# A minibinder against a Rhodobacterales site-specific recombinase

The starting design was a 77-residue minibinder with three helices and one strand, set against a site-specific recombinase from Rhodobacterales.

Target sequence: MPKGTLANRNQRAGRTRSTEPALLRGLIFTETGAAMTPHHTKKGNRRYCYYVSMDVIQKRPTAELRGPQRLPAAMVEEAVIGEIRRLLRTPEVIARTARALKKERPDLDEGTVTAALTQFDDLWKALIPAEQARVVQLLVARVTVGEDGLDIDLRHDGLGALASLMTPAREDAA

Starting binder: HYDYSWAEEDDPYYERVKRIADILNARNIRLRAVGDLTPEELIRAAARFASEHPEFGKIGEIAAIVIAAIAVFRASQ

Folding the sequences together gives this model.
Amino acid sequence: MPKGTLANRNQRAGRTRSTEPALLRGLIFTETGAAMTPHHTKKGNRRYCYYVSMDVIQKRPTAELRGPQRLPAAMVEEAVIGEIRRLLRTPEVIARTARALKKERPDLDEGTVTAALTQFDDLWKALIPAEQARVVQLLVARVTVGEDGLDIDLRHDGLGALASLMTPAREDAA
Amino acid sequence: HYDYSWAEEDDPYYERVKRIADILNARNIRLRAVGDLTPEELIRAAARFASEHPEFGKIGEIAAIVIAAIAVFRASQ
Repeated sequence: MPKGTLANRNQRAGRTRSTEPALLRGLIFTETGAAMTPHHTKKGNRRYCYYVSMDVIQKRPTAELRGPQRLPAAMVEEAVIGEIRRLLRTPEVIARTARALKKERPDLDEGTVTAALTQFDDLWKALIPAEQARVVQLLVARVTVGEDGLDIDLRHDGLGALASLMTPAREDAA
Repeated sequence: HYDYSWAEEDDPYYERVKRIADILNARNIRLRAVGDLTPEELIRAAARFASEHPEFGKIGEIAAIVIAAIAVFRASQ
């Protein structure tokens, strides 16, 4: 499929930054703590989405910056999801998760939990972009991009906060 | 193996794209689970989440099971 079709007009006005599935919006930072925000650019017939540090946007001197300041969004997003996928396909993690959930919910079938974990990729691909973004917001606390690597901090601090994040669709700001 | 062939050499970000691909291909990706809740508390919350919040449907079920796996991973560290 052509890229133009994927970036097609099923999205709202602007059709760009606010409607693209920037999965790591608000979650990705440089190692010095600068937020990285999604930016779209065109080059010929191609559209690219990058996470660009606020330090670059605010024109801080290059000598003060550490690590990558611009990241291809698709590449870093796949790295994050790929690491989660690898975790969920670890046999020891699968077995221990199924047992732990069954201990808390004895009515729960361990085979069902195991199947869900092993089918994560199929479930992920079945989600529309907005749903994928919600899953990432639930799972990822912070991604830090450094000179030598990528740190992914997984969310730990609240299914209560999770419920709040997942229901804000009812907030109609004018 | 992250692919950067879509980035052209005259792309102003080409060197940064290449560098990120090199980092990711070297597997310098570190996964951490951090926060205030114990793994036990996370698993308990995950076990109840889908029934307590049916408005999330499939997304909530996926997230809860993944969060339980993250708790197990953290407990093994």

The binder's strand paired with target residues L150 to L154. Its N-terminal loop and helix 1 lay around target R70, P72 and M75, while helices 2 and 3 met a largely hydrophobic, helical surface. All structures and binding changes here were computed from predicted interfaces, not measured.

## The strand and its flanks

Round 1 introduced I23Y in helix 1, where the isoleucine rested against target G149. Computed binding held level, and the starting design remained the running best. The tyrosine reached target P68 and hydrogen-bonded to the backbone of target G146 and G149, apparently for no net benefit.

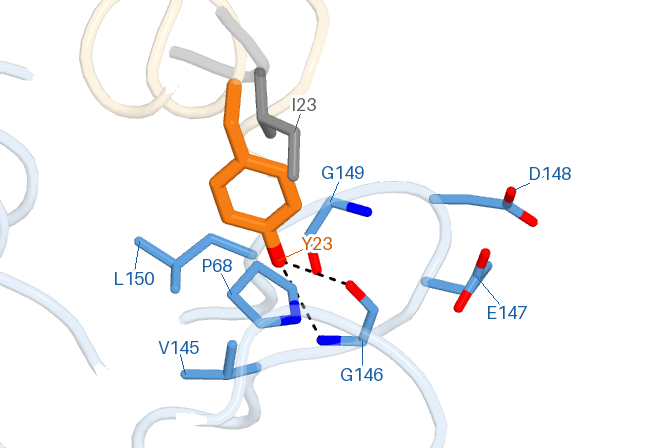
I23Y near target P68, G146 and G149, with the old side chain gray, the new one orange and target residues blue. Each close-up shows one of several predicted models, with close polar atoms joined by dashes; the text goes by what most predictions agree on, which may be fewer bonds.

Round 2 tested R30Y. This strand arginine made backbone hydrogen bonds with target L150 and I152 and a salt bridge with target D151. The variant underperformed in silico. Tyrosine preserved the backbone pairing but gave up the salt bridge, suggesting that the positive charge mattered.

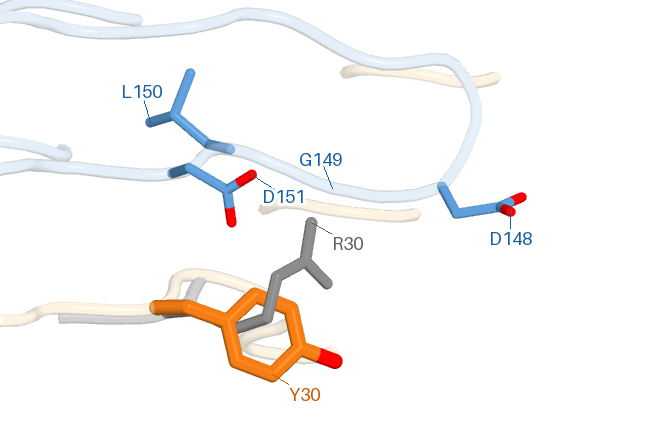
R30Y beside target L150 and D151.

In round 3, L31Y replaced a strand leucine nestled against target I152 and L154. Computed binding went down. The complex could not be modelled reliably, but a larger ring with a polar tip plausibly fitted this hydrophobic site poorly.

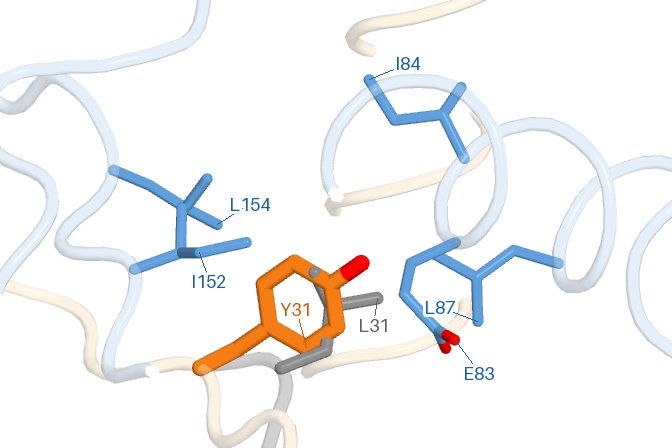
L31Y among target L87, I152 and L154.

## Along the target's helices

Round 4 made Y2W in the N-terminal loop, where tyrosine lay across target M75, E78 and A79. By the score, it tied with the running best and was set aside. Tryptophan kept only the contact with target A79, so the precise packing here seemed to matter little.

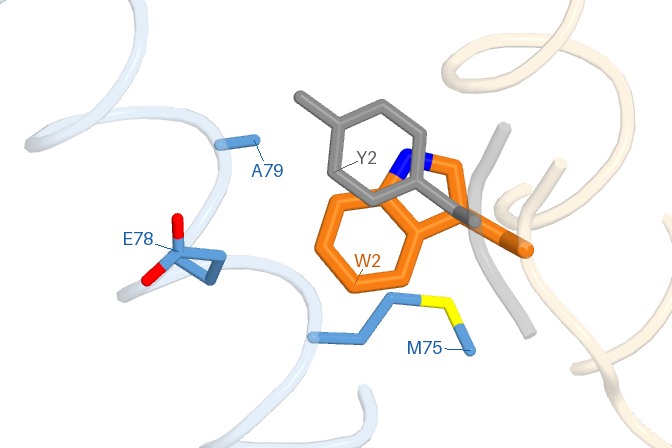
Y2W next to target M75, E78 and A79.

Round 5 brought F73E to helix 3, whose phenylalanine leaned on target L87. The mutant was inferior by the score, and its placement was too uncertain to assign contacts. Trading an aromatic ring for a carboxylate beside a leucine probably sacrificed hydrophobic packing.

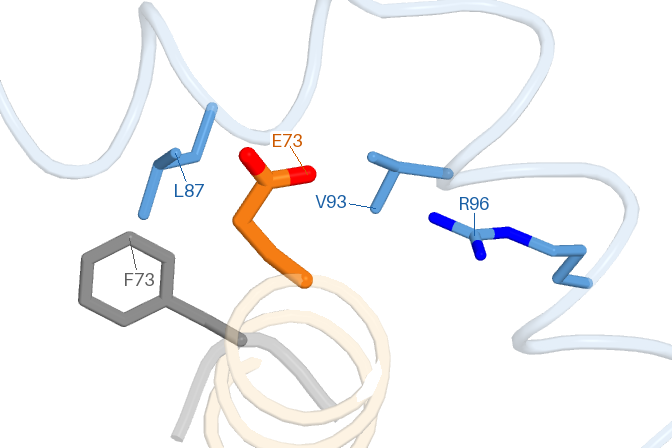
F73E with target L87, V93 and R96.

The mutation in round 6 was A46I, at a helix 2 alanine that grazed target L101 and L159. Computed binding was essentially unchanged, and alanine stayed. Isoleucine found no consistent partner on the target, which may be why its bulk added nothing.

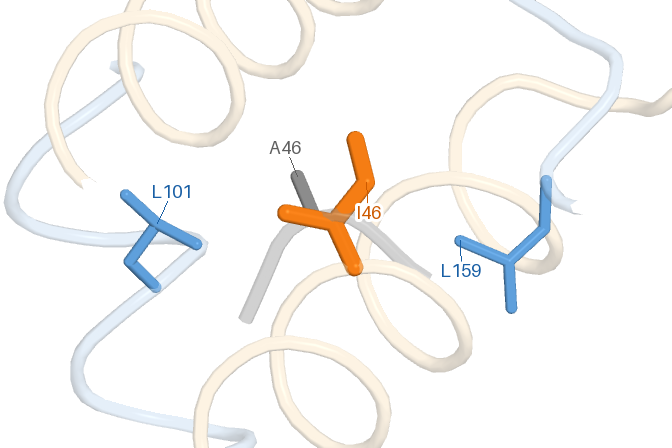
A46I near target L101 and L159.

## The strand's C-terminal end

Round 7 tried G35S just past the strand, where glycine only brushed target H156. It underperformed the running best in silico. Serine made the same faint contact, leaving the drop unexplained. Binder R44 lost its salt bridge to target E104, but that also happened in neutral rounds. The loop may have needed a backbone shape that glycine adopts more easily.

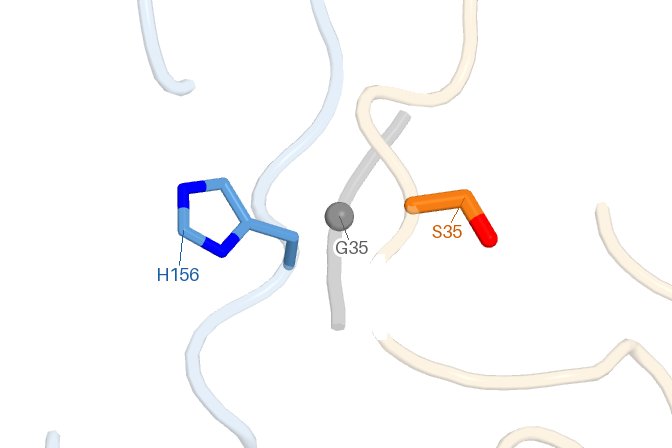
G35S beside target H156.

In round 8, A33T altered a strand alanine in marginal contact with target L154. The two designs performed alike in silico, so the mutation was dropped. Threonine generally suits strands, but it engaged that leucine no more closely than alanine had.

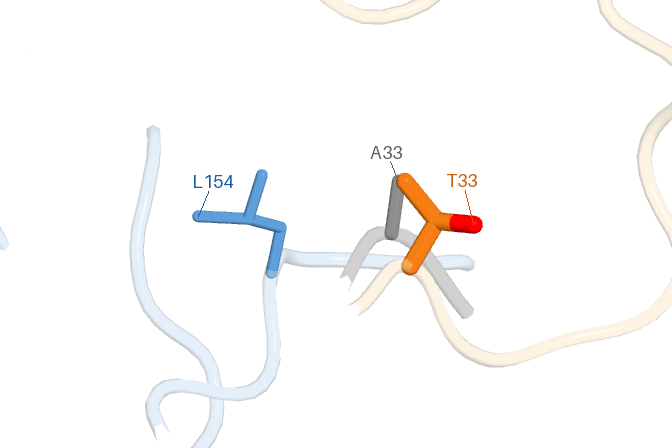
A33T beside target L154.

Round 9 examined R32P. The arginine paired through its backbone with target I152 and L154 and formed a salt bridge with target D153. Computed binding fell. Proline touched target H156 but kept none of those bonds, and binder V34 lost its backbone hydrogen bond to that histidine. Lacking both an amide hydrogen and a charge, proline likely disrupted strand pairing and charge pairing together.

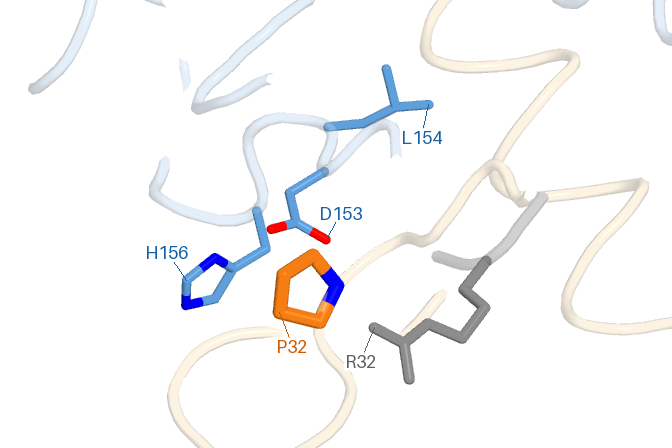
R32P with target D153, L154 and H156, the old binder overlaid on the new pose.

## Helix 3

Round 10 introduced V72D where valine sat against target R96 and T97. This design ranked as inferior by the score and gave no dependable model of the complex. Despite the nearby arginine, aspartate may have been costly to bury, and it is also a poor helix former.

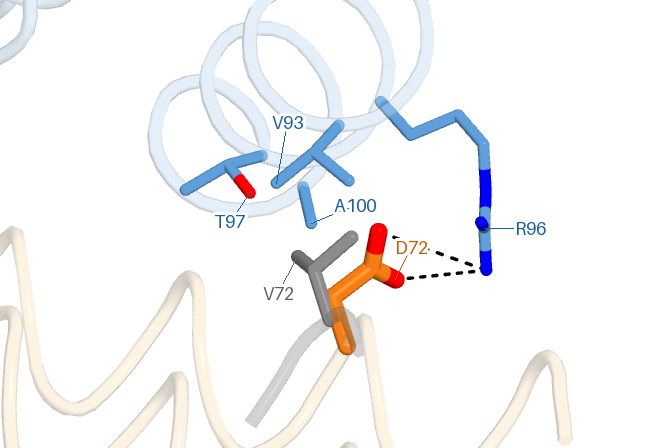
V72D among target V93, R96, T97 and A100.

In round 11, A63L replaced an alanine that touched target L138. Computed binding went up sharply, and the variant became the running best. Leucine reached target F120, L123 and L162, probably filling a hydrophobic pocket that a methyl group had left mostly empty. Elsewhere, the backbone of binder D36 gained a hydrogen bond to target D157.

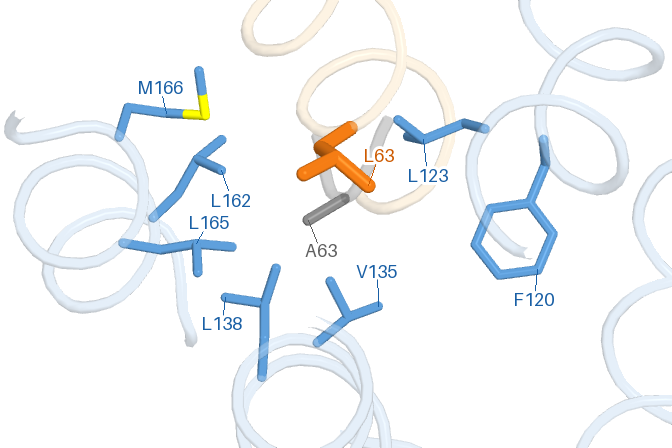
A63L surrounded by target F120, L123, L138 and L162.

## The loops and helices 1 and 2

Round 12 added Y4L to the A63L design, at a loop tyrosine with no persistent target contact. The score did not separate it from the running best, and tyrosine was retained. Leucine was equally disengaged, as expected of a position outside the interface.

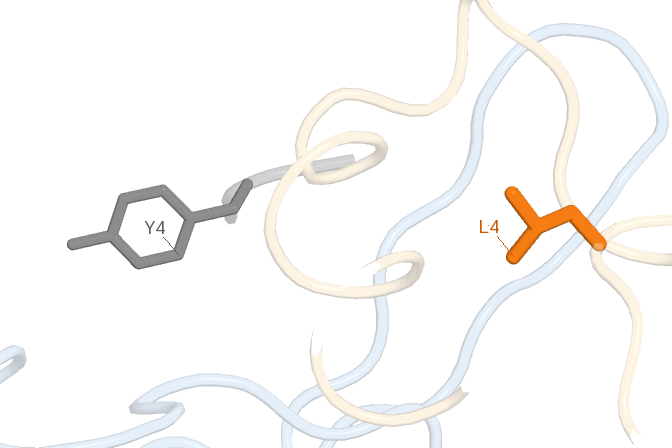
Y4L with the old binder overlaid on the new pose and no target residue near enough to draw.

Round 13 tested V17A in helix 1, where valine met target P72. Computed binding stayed about the same, and the running best stood. Alanine left that proline and merely skimmed target R70. Binder W6 gained packing against target L71 and M75, and binder D11 formed a salt bridge with target R70, which may have compensated.

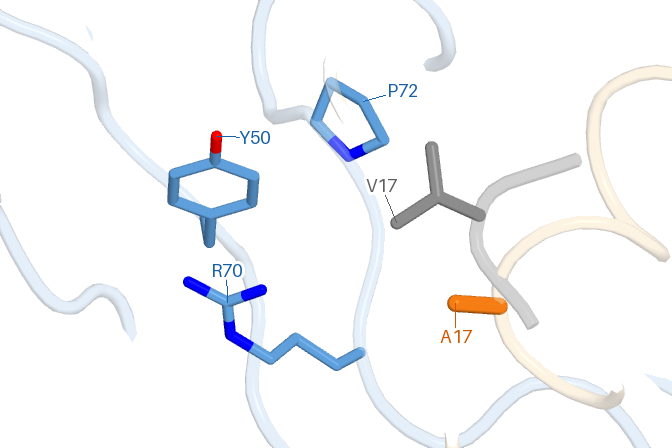
V17A near target Y50, R70 and P72.

Round 14 made D36S. This loop aspartate hydrogen-bonded through its backbone to target D157, bringing two negative charges close together. The variant matched the running best in silico and was not carried forward. Serine kept the backbone bond, added another hydrogen bond to the same residue and removed the like-charge pairing. The contacts did not explain why this brought no gain.

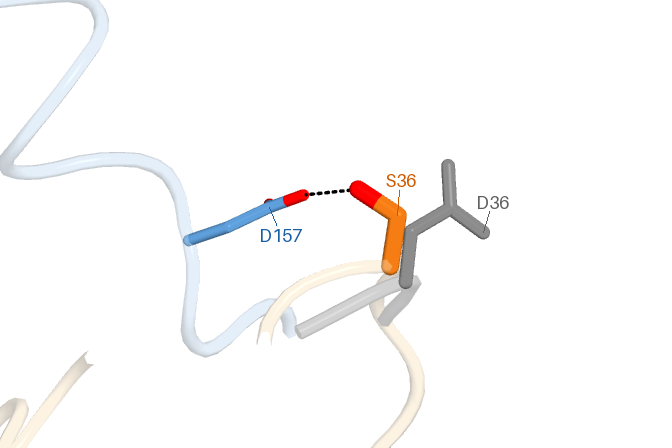
D36S beside target D157.

In round 15, R16D reversed the charge of a helix 1 arginine that lightly touched target P68 and R70. It outperformed the A63L design in silico and became the running best. Aspartate packed against both residues, hydrogen-bonded to the backbone of target Q69 and R70, and formed a salt bridge with the latter. Turning repulsion into attraction was the likely benefit, helped by the backbone bonds.

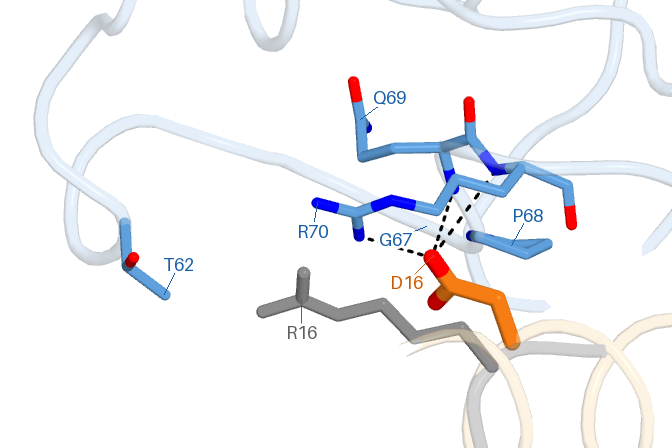
R16D with target P68, Q69 and R70.

Round 16 applied L42T in helix 2, where leucine lay against target H156, D157 and L159. The result was superior by the score, and the mutation joined the running best. Threonine concentrated on target H156, packing against it and hydrogen-bonding to both its backbone and its side chain. Binder A71 also gained contact with that histidine. A small hydroxyl-bearing residue seemed to suit this polar spot, offering bonds that leucine's side chain could not.

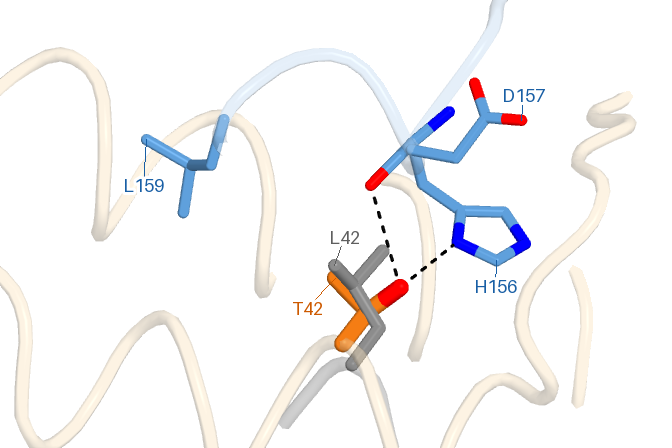
L42T near target H156, D157 and L159.

Round 17 introduced A7I in the N-terminal loop, at an alanine with no regular target partner. Computed binding went up, and the mutation was kept. Isoleucine made only glancing contact with target Y50, too little to explain the gain with confidence.

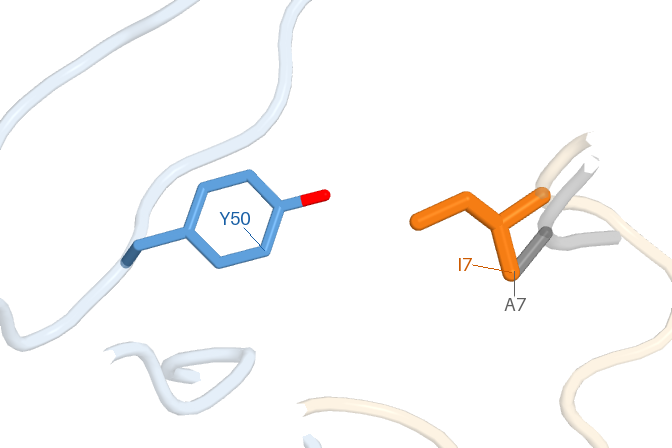
A7I beside target Y50.

## The whole interface

The best design overall combined A7I, R16D, L42T and A63L. It far outperformed the start in silico, and its interface was predicted with confidence.

Final binder: HYDYSWIEEDDPYYEDVKRIADILNARNIRLRAVGDLTPEETIRAAARFASEHPEFGKIGEILAIVIAAIAVFRASQ

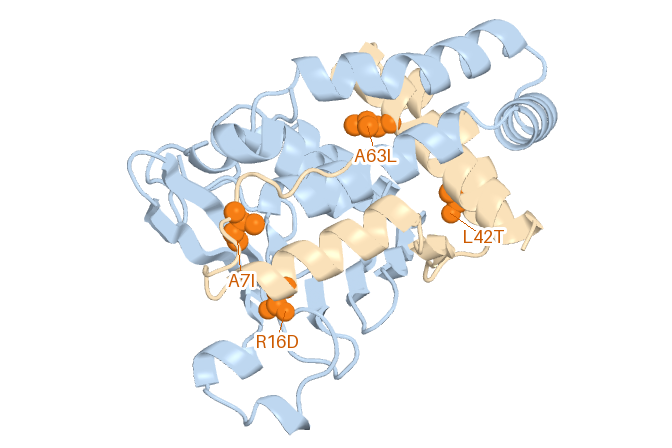
The final complex, with the target pale blue, the binder pale orange and the side chains changed by A7I, R16D, L42T and A63L as orange spheres.

The predictions favored a hydrophobic helix 3, above all leucine at binder position 63 in the pocket around target L123 and L162, along with binder V72 and F73. They also favored an intact strand, with binder L31 against target I152 and L154, and binder R30 and R32 facing target D151 and D153. At polar sites, the preferred partners were aspartate at binder position 16 for target R70 and threonine at 42 for target H156. Binder I7 and G35 were favored for less clear reasons, while the substitutions tried at binder positions 2, 4, 17, 23, 33, 36 and 46 made little difference.

By the same predictions, a binder should avoid acidic residues at 72 and 73, tyrosine at 30 or 31, proline at 32, serine at 35, and an arginine at 16 facing the target's own positive charge.